Tuning a nanobody against a Legionellales Smr domain protein

The target is an Smr domain-containing protein from a Legionellales bacterium: MNYEYEETVGNNETFNVRKPGVTQNQMRHLKQSKNHHIIDLHGLKFTEAKLALDQAISGKFKILKIIHGKGYHSEDMKPVLKNMVFHDLSDHPKVIAFCSAKPNDGGVGATYVLLKGGS

The starting nanobody, numbered sequentially along its chain: DVQLVESGGGLVQAGGSLRVSCAASGRIFRRYAMGWFRQAPGKEREFVAAITRRYGVPYYADSVKGRFTISRDSAKNTVYLQMNSLKPEDTAVYYCAAGRAISSFDSDDLEKVKYWGQGTQVTVSS

A model of the two together, with the target as the first chain:
């Protein structure tokens, strides 16, 4: 993938993405869920993190928590994993909504993801 | 200066079909998700359809689902909106739009759109 064309997300940017057709109730359920399947990408190299994300999205769980960090420890303070997560989730047909985790659950360094049912 | 150029608007009878096109610069086409909004006289600009950059996944407003089809042609850096079974309520100026991601295509927050076209008029007569 040619990632050099993607706009980089902010280190402290809050995600709140409801794709077309997703209701406010579905989004509220995602934000309030206590049953996230957790995938920790923090500390992985980009290619390892990308593979882990792809596998999680292709798996059986409908509600995920992706831990990716804010990018303050990366070269040039760029949020490489956070940016990859944002753009991959935005483009993936199985992803219907995603948002930053609650402040006490990782904040803007983690993302809750709602996937289509029945994949 | 012009980064998105719509074409193909016109007058059509109810029940008819029309295709509008949006030519984008290569940089915009490769970098952004693209789509369409419309604005009828006296109404707010509203989302119609969008297509994602990488996988070409289409999304539609409920009011057009099943009747409109969005597609992209990478060879021409062009996005199309095929509009079938047109109704008088589809009459509007149709705007091409480009944004960072599918989330940019939000009727409630038009500022998420990075680039707007100038619009093309579609008029559906009864």
């Amino acid at each position: 993938m040619n990632y050099e064309y993607e706009e980089t997300v902010g280190n402290n940017e809050t995600f709140n993405v409801r794709k077309p057709g997703v209701t406010q109730n579905q989004m509220r359920h995602l934000k309030q869920s206590k049953n996230h399947h957790i995938i920790d990408l923090h500390g992985l190299k980009f290619t390892e993190a990308k593979l882990a994300l792809d596998q999680a999205i292709s798996g059986k769980f409908k509600i995920l928590k992706i831990i990716h960090g804010k990018g303050y420890h990366s070269e040039d303070m760029k949020p490489v994993l956070k940016n990859m997560v944002f753009h991959d989730l935005s483009d993936h047909p199985k992803v219907i909504a995603f948002c930053s985790a609650k402040p006490n659950d990782g904040g803007v360094g983690a993302t809750y993801v709602l996937l289509k049912g029945g994949s | 200066d012009v980064q998105l150029v719509e074409s193909g608007g016109g007058l059509v009878q109810a029940g008819g079909s029309l295709r509008v096109s949006c030519a984008a610069s290569g940089r915009i086409f490769r970098r952004y998700a693209m789509g369409w909004f419309r604005q009828a006289p006296g109404k707010e600009r509203e989302f119609v359809a969008a297509i994602t950059r990488r996988y070409g996944v289409p999304y539609y407003a409920d009011s057009v689902k099943g009747r409109f089809t969005i597609s992209r042609d990478s060879a021409k850096n062009t996005v199309y909106l095929q509009m079938n079974s047109l109704k008088p309520e589809d009459t509007a100026v149709y705007y091409c739009a480009a944004g960072r991601a599918i989330s940019s295509f939000d009727s409630d927050d038009l500022e998420k759109v990075k680039y707007w076209g100038q619009g093309t008029q579609v008029t559906v007569s009864s």

Every structure and binding effect here is predicted by computer rather than measured.

1. The binder's Val57, in CDR2, rests against target Pro93. If I introduce V57L, does predicted binding go down? Result: Yes, it drops sharply. No reliable binding pose emerges. Leucine is only one carbon larger, so the fit against the proline may be tight.

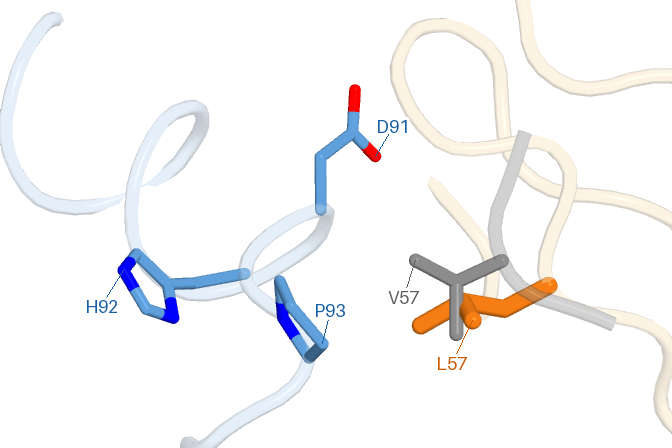
V57L near target Asp91, His92 and Pro93, with the old side chain gray, the new one orange and target residues blue. Throughout, dashed lines are the polar contacts of just the one model drawn; the text follows the consensus of the predictions, so the two can differ.

2. In CDR1, Tyr32 hydrogen-bonds to target Glu7. Would the Y32R variant be predicted to bind better or worse than the running best? Result: Neither; about the same. Arg32 forms a salt bridge with Glu7, but the binder's Arg31 stops packing against that glutamate, so gain and loss may cancel. Tyr32 stays.

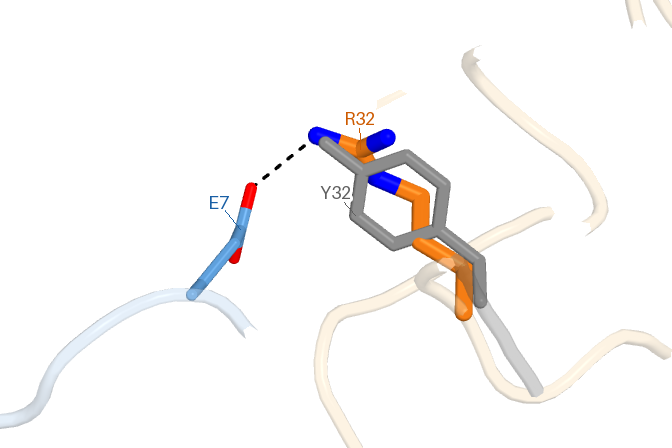
Y32R beside target Glu7.

3. The binder's Arg30 leans on target Tyr5, Tyr32 bonds to target Glu7, and Tyr59 in CDR2 covers target Lys19 and Pro20. How should R30W+Y32K+Y59V rank against the running best in predicted binding? Result: Far below it. The complex cannot be modelled with confidence. Valine may be too short to replace the tyrosine ring, but any of the three substitutions could be responsible.

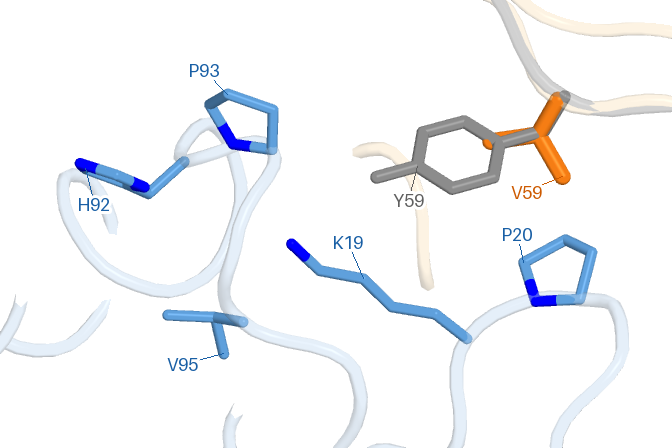
Y59V laid onto the earlier pose, near target Lys19, Pro20 and Pro93.

4. Ile102, in CDR3, packs against target Lys19. Does I102F lower predicted binding? Result: Yes, it falls. Phe102 finds no lasting contact, and the pose shifts. CDR2 gains hydrogen bonds to target Asp91, while in CDR1 Arg31 loses its packing on target Tyr5 and Glu7, and Tyr32 loses its hydrogen bond. The ring probably fits poorly where the isoleucine sat.

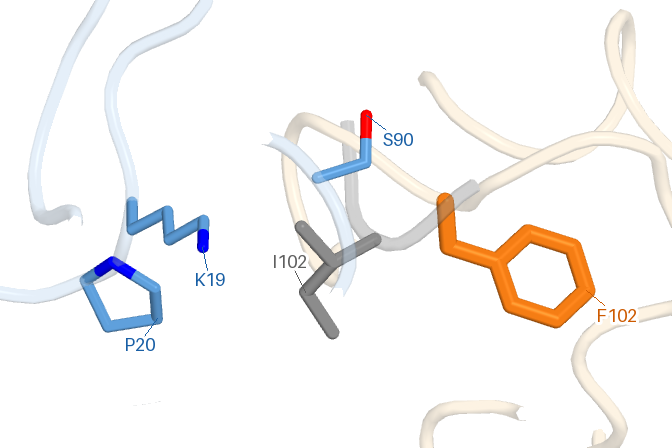
I102F with target Lys19, Pro20 and Ser90.

5. Y59W enlarges the binder's ring lying over target Lys19 and Pro20. Is this variant expected to bind better or worse than the running best? Result: Much worse. It has no dependable pose. Aromatic rings often pack well against proline, but tryptophan may be the wrong shape here, and it lacks tyrosine's hydroxyl.

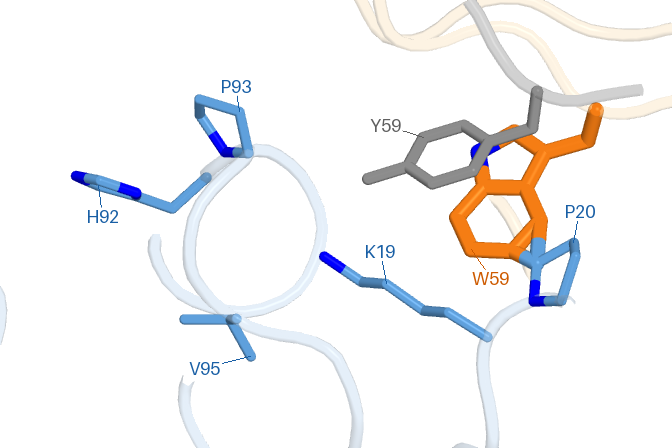
Y59W with target Lys19, Pro20 and Pro93.

6. Y59R replaces the same tyrosine over target Lys19 and Pro20 with a flexible, charged chain. Where should its predicted binding rank against the running best? Result: Far below. Again no trustworthy pose appears. A positive charge beside Lys19 may be unwelcome, though the tryptophan result suggests a broader need for tyrosine's particular fit.

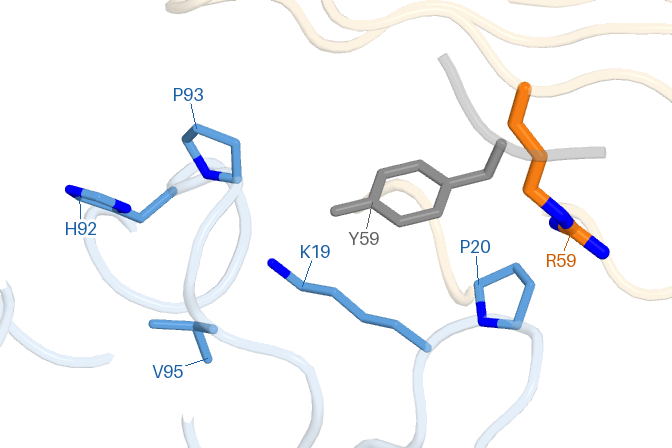
Y59R with target Lys19, Pro20 and Pro93.

7. The binder's Arg100, in CDR3, packs against target Glu7, Phe86 and His87 and forms a salt bridge with Glu13. Tyr59 and Ile102 both touch target Lys19. If I introduce Y59K+R100F+I102N, does predicted binding go down? Result: Yes, steeply. No convincing complex is found. Phenylalanine cannot keep the salt bridge, but the loss of Tyr59 might be enough to explain the drop.

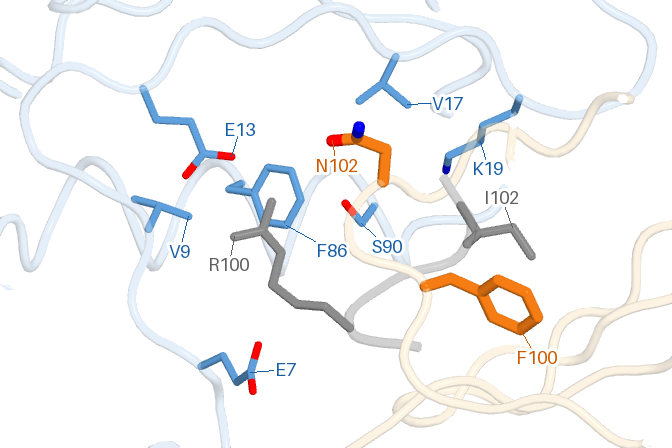
R100F+I102N laid onto the earlier pose, near target Glu7, Glu13, Lys19 and Phe86.

8. Arg54, in CDR2, forms salt bridges with target Glu6 and Asp88 and lies near target Lys50. It also packs against Asp91 and holds it through a backbone hydrogen bond. Would R54V be predicted to bind better or worse than the running best? Result: Better. Val54 keeps both Asp91 contacts, and its neighbours Arg53 and Tyr55 add backbone hydrogen bonds to that aspartate, although CDR1 loses some contact with target Glu7. Removing the repulsion from Lys50 and letting the loop settle around Asp91 may outweigh two salt bridges. R54V joins the running best.

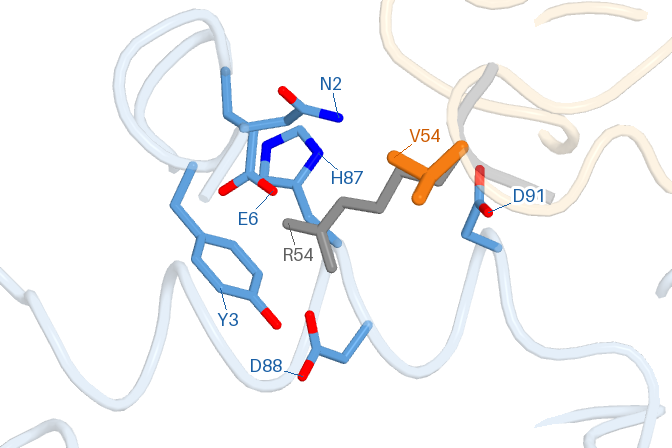
R54V with target Glu6, Asp88 and Asp91.

9. Next door, Tyr55 makes a backbone hydrogen bond to target Asp91 and packs against Asp91, His92 and Pro93. How should Y55R rank against the running best in predicted binding? Result: Above it. Arg55 gives up Pro93, keeps the other contacts and adds a salt bridge to Asp91. The binder's Thr52 also hydrogen-bonds to Asp91, and Tyr32 regains its bond to target Glu7. A positive charge probably complements an aspartate that the loop already cradles. Y55R is carried forward.

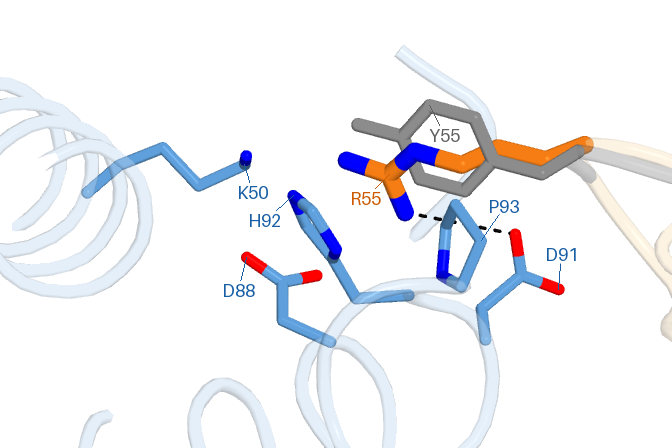
Y55R with target Asp88, Asp91 and His92.

10. R55D reverses the charge of the binder residue now paired with target Asp91. Does predicted binding go down? Result: Yes, by a wide margin. The variant cannot be placed reliably on the target. Asp55 would likely repel Asp91 and perhaps Asp88, consistent with a preference here for positive over neutral, and neutral over negative.

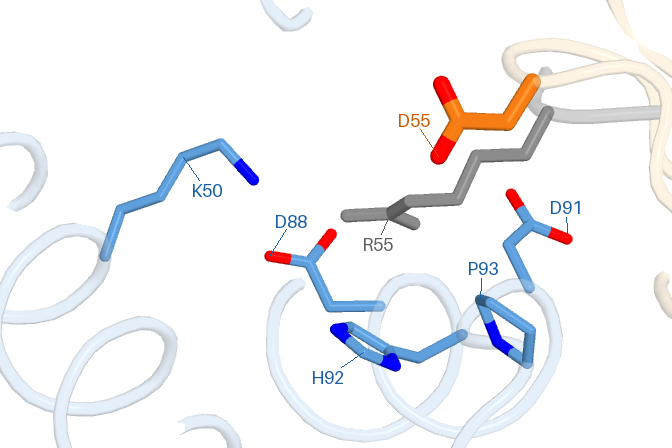
R55D with target Asp88, Asp91 and His92.

11. The binder's Val54 packs against target Asp91 and bonds to it through the backbone. Would V54Y be expected to bind better or worse than the running best? Result: Neither; about the same. Tyr54 keeps the backbone bond but packs against target Met1 instead, hydrogen-bonding to its backbone. The binder's Arg31 and Arg55 gain salt bridges to target Glu7 and Asp88, respectively, with no net benefit. Position 54 seems to accept neutral side chains of quite different sizes. Val54 stays.

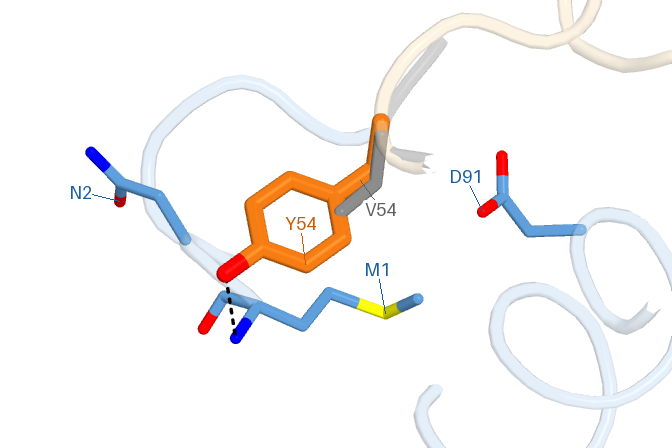
V54Y with target Met1, Asn2 and Asp91.

12. The binder's Arg31 packs against target Tyr5 and Glu7, Tyr32 bonds to Glu7, and Ser103 in CDR3 touches target Val17. Where should R31F+Y32R+S103M rank in predicted binding? Result: Far below the running best. Phe31 keeps only Tyr5, Arg32 pairs with Glu7, and Met103 reaches target Val17, Phe86 and Phe98. Elsewhere, the binder's Arg30 leaves Tyr5, Arg53 loses its salt bridge to target Glu6, and Arg100 leaves target His87. These losses may outweigh the new packing. Y32R alone was neutral in an earlier design, which casts suspicion on the other two substitutions without settling the matter.

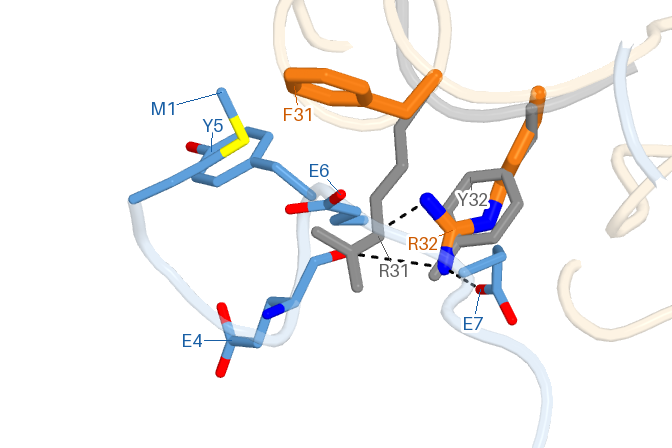
R31F+Y32R with target Tyr5, Glu6 and Glu7.

13. The binder's Val54 and Arg55 both hold target Asp91, while Ser103 touches target Val17. If I introduce V54R+R55D+S103F, does predicted binding go down? Result: Yes, it drops heavily. There is no credible pose. R55D did the same alone, and V54R undoes an earlier gain, so this says little about Phe103.

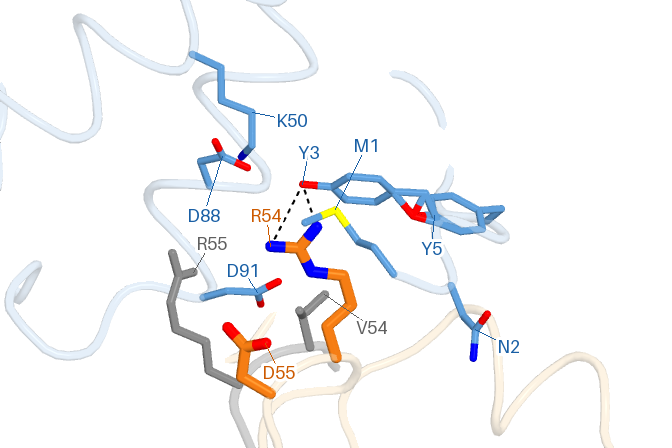
V54R+R55D with target Lys50, Asp88 and Asp91.

14. The binder's Ser103 touches target Val17, while Ala33 in CDR1 and Phe105 in CDR3 make no lasting contact. Would A33M+S103Y+F105L be predicted to bind better or worse than the running best? Result: Better. Tyr103 packs against target Lys19, Pro20 and Ser90 and hydrogen-bonds to the Ser90 backbone. Leu105 lies along target Arg18, Lys19 and Pro20, making a backbone-to-backbone hydrogen bond with Arg18. Met33 only grazes Ser90. The binder's Phe47 and Ile102 lose their contacts, and Ala101 moves from target Phe86 to Val17. CDR3 appears to settle along the target strand around Arg18, though no single substitution can take the credit. All three are carried forward.

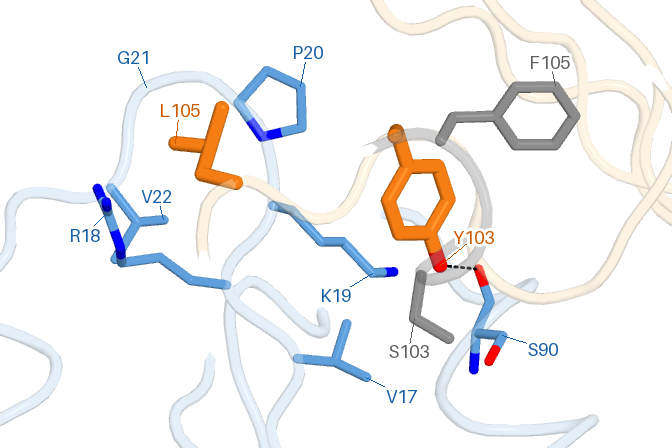
S103Y+F105L with target Arg18, Lys19, Pro20 and Ser90, the old binder laid onto the new pose.

15. The binder's Tyr103 and Leu105 now flank Ser104, which touches target Val17 and hydrogen-bonds to the Arg18 backbone. How should Y103K+S104T+L105Q rank against the running best in predicted binding? Result: Far below it. No well-defined complex emerges. Plausibly the polar replacements spoil the packing on target Lys19 and Pro20, and Lys103 brings a like charge toward Lys19, but the three effects cannot be separated.

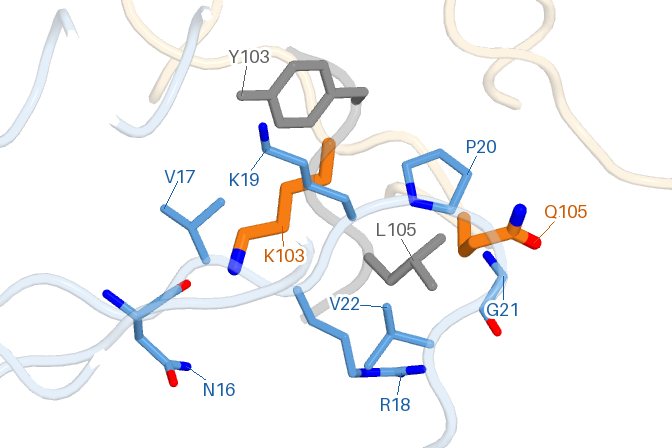
Y103K+L105Q laid onto the earlier pose, near target Val17, Arg18, Lys19 and Pro20.

16. Leu110, further along CDR3, has no persistent contact with the target. Does L110E reduce predicted binding? Result: No, it holds steady. Glu110 makes no lasting contact either, and the binder's Arg53 merely stops packing against target Glu6. The position is probably too far from the interface to matter much. Leu110 stays.

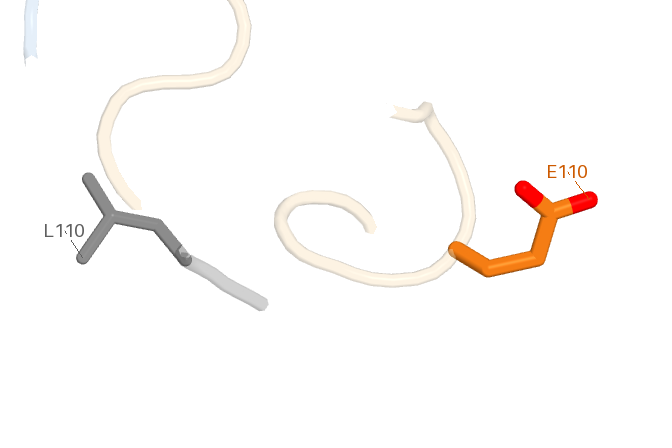
L110E, with the old binder laid onto the new pose and no target residue close enough to draw.

17. The binder's Leu105 packs along target Arg18, Lys19 and Pro20 and pairs with the Arg18 backbone. Would L105D be expected to bind better or worse than the running best? Result: Worse. Despite those two positive residues, Asp105 makes no steady contact. The binder's Tyr103 stops packing on target Ser90 and takes up Val17, which Ser104 lets go. This site seems to favor a nonpolar side chain of leucine's shape over an opposite charge. Leu105 stays.

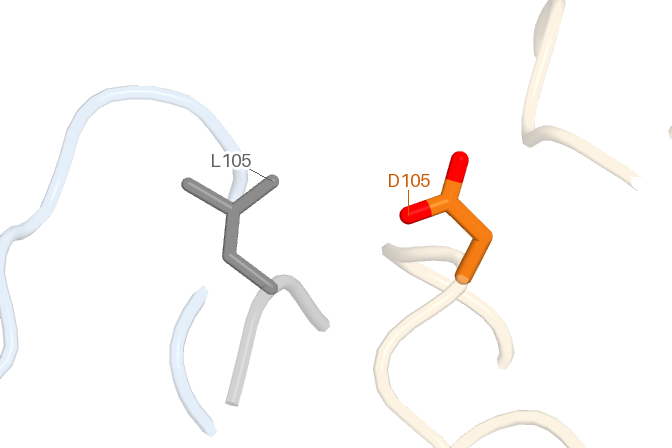
L105D, with the old binder laid onto the new pose and no target residue close enough to draw.

The best design overall comes from step 14 and carries A33M+R54V+Y55R+S103Y+F105L. It is predicted to bind far better than the start, with a confidently modelled interface: DVQLVESGGGLVQAGGSLRVSCAASGRIFRRYMMGWFRQAPGKEREFVAAITRVRGVPYYADSVKGRFTISRDSAKNTVYLQMNSLKPEDTAVYYCAAGRAIYSLDSDDLEKVKYWGQGTQVTVSS

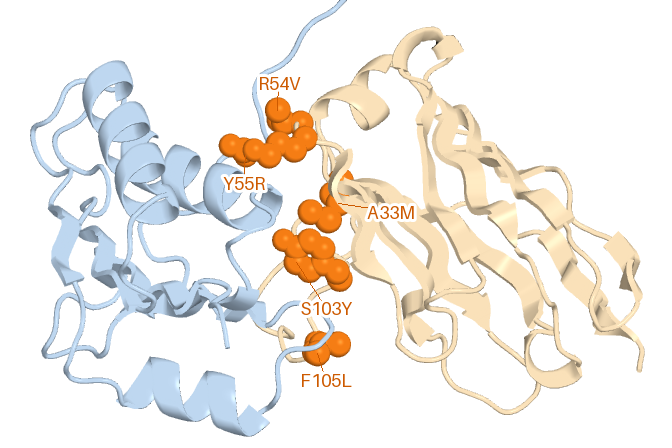
The final complex, with the target pale blue, the binder pale orange and side chains that differ from the start as orange spheres.

So what does this target want? The predictions favor a CDR2 wrapped around target Asp91, with hydrogen bonds from Thr52 and the backbone of residues 53 to 55. They prefer a neutral side chain at 54 and arginine at 55. Nearby, they favor keeping Val57 against target Pro93 and Tyr59 over Lys19 and Pro20.

The other main grip lies along target Asn16 to Pro20. Here the predictions favor Tyr103 and Leu105 for packing, while Ser104 and Ser107 hydrogen-bond to the target backbone and Asp106 pairs with Arg18. The target's acidic Glu6, Glu7 and Glu13 are met by the binder's Arg53, Arg100 and Lys114, though none of those three was changed on its own.

The predictions argue against aspartate at binder positions 55 or 105, arginine at 54, leucine at 57, phenylalanine at 102, and replacing Tyr59. Above all, they favor backbone hydrogen bonds and close-fitting side chains over simply adding bulk or salt bridges.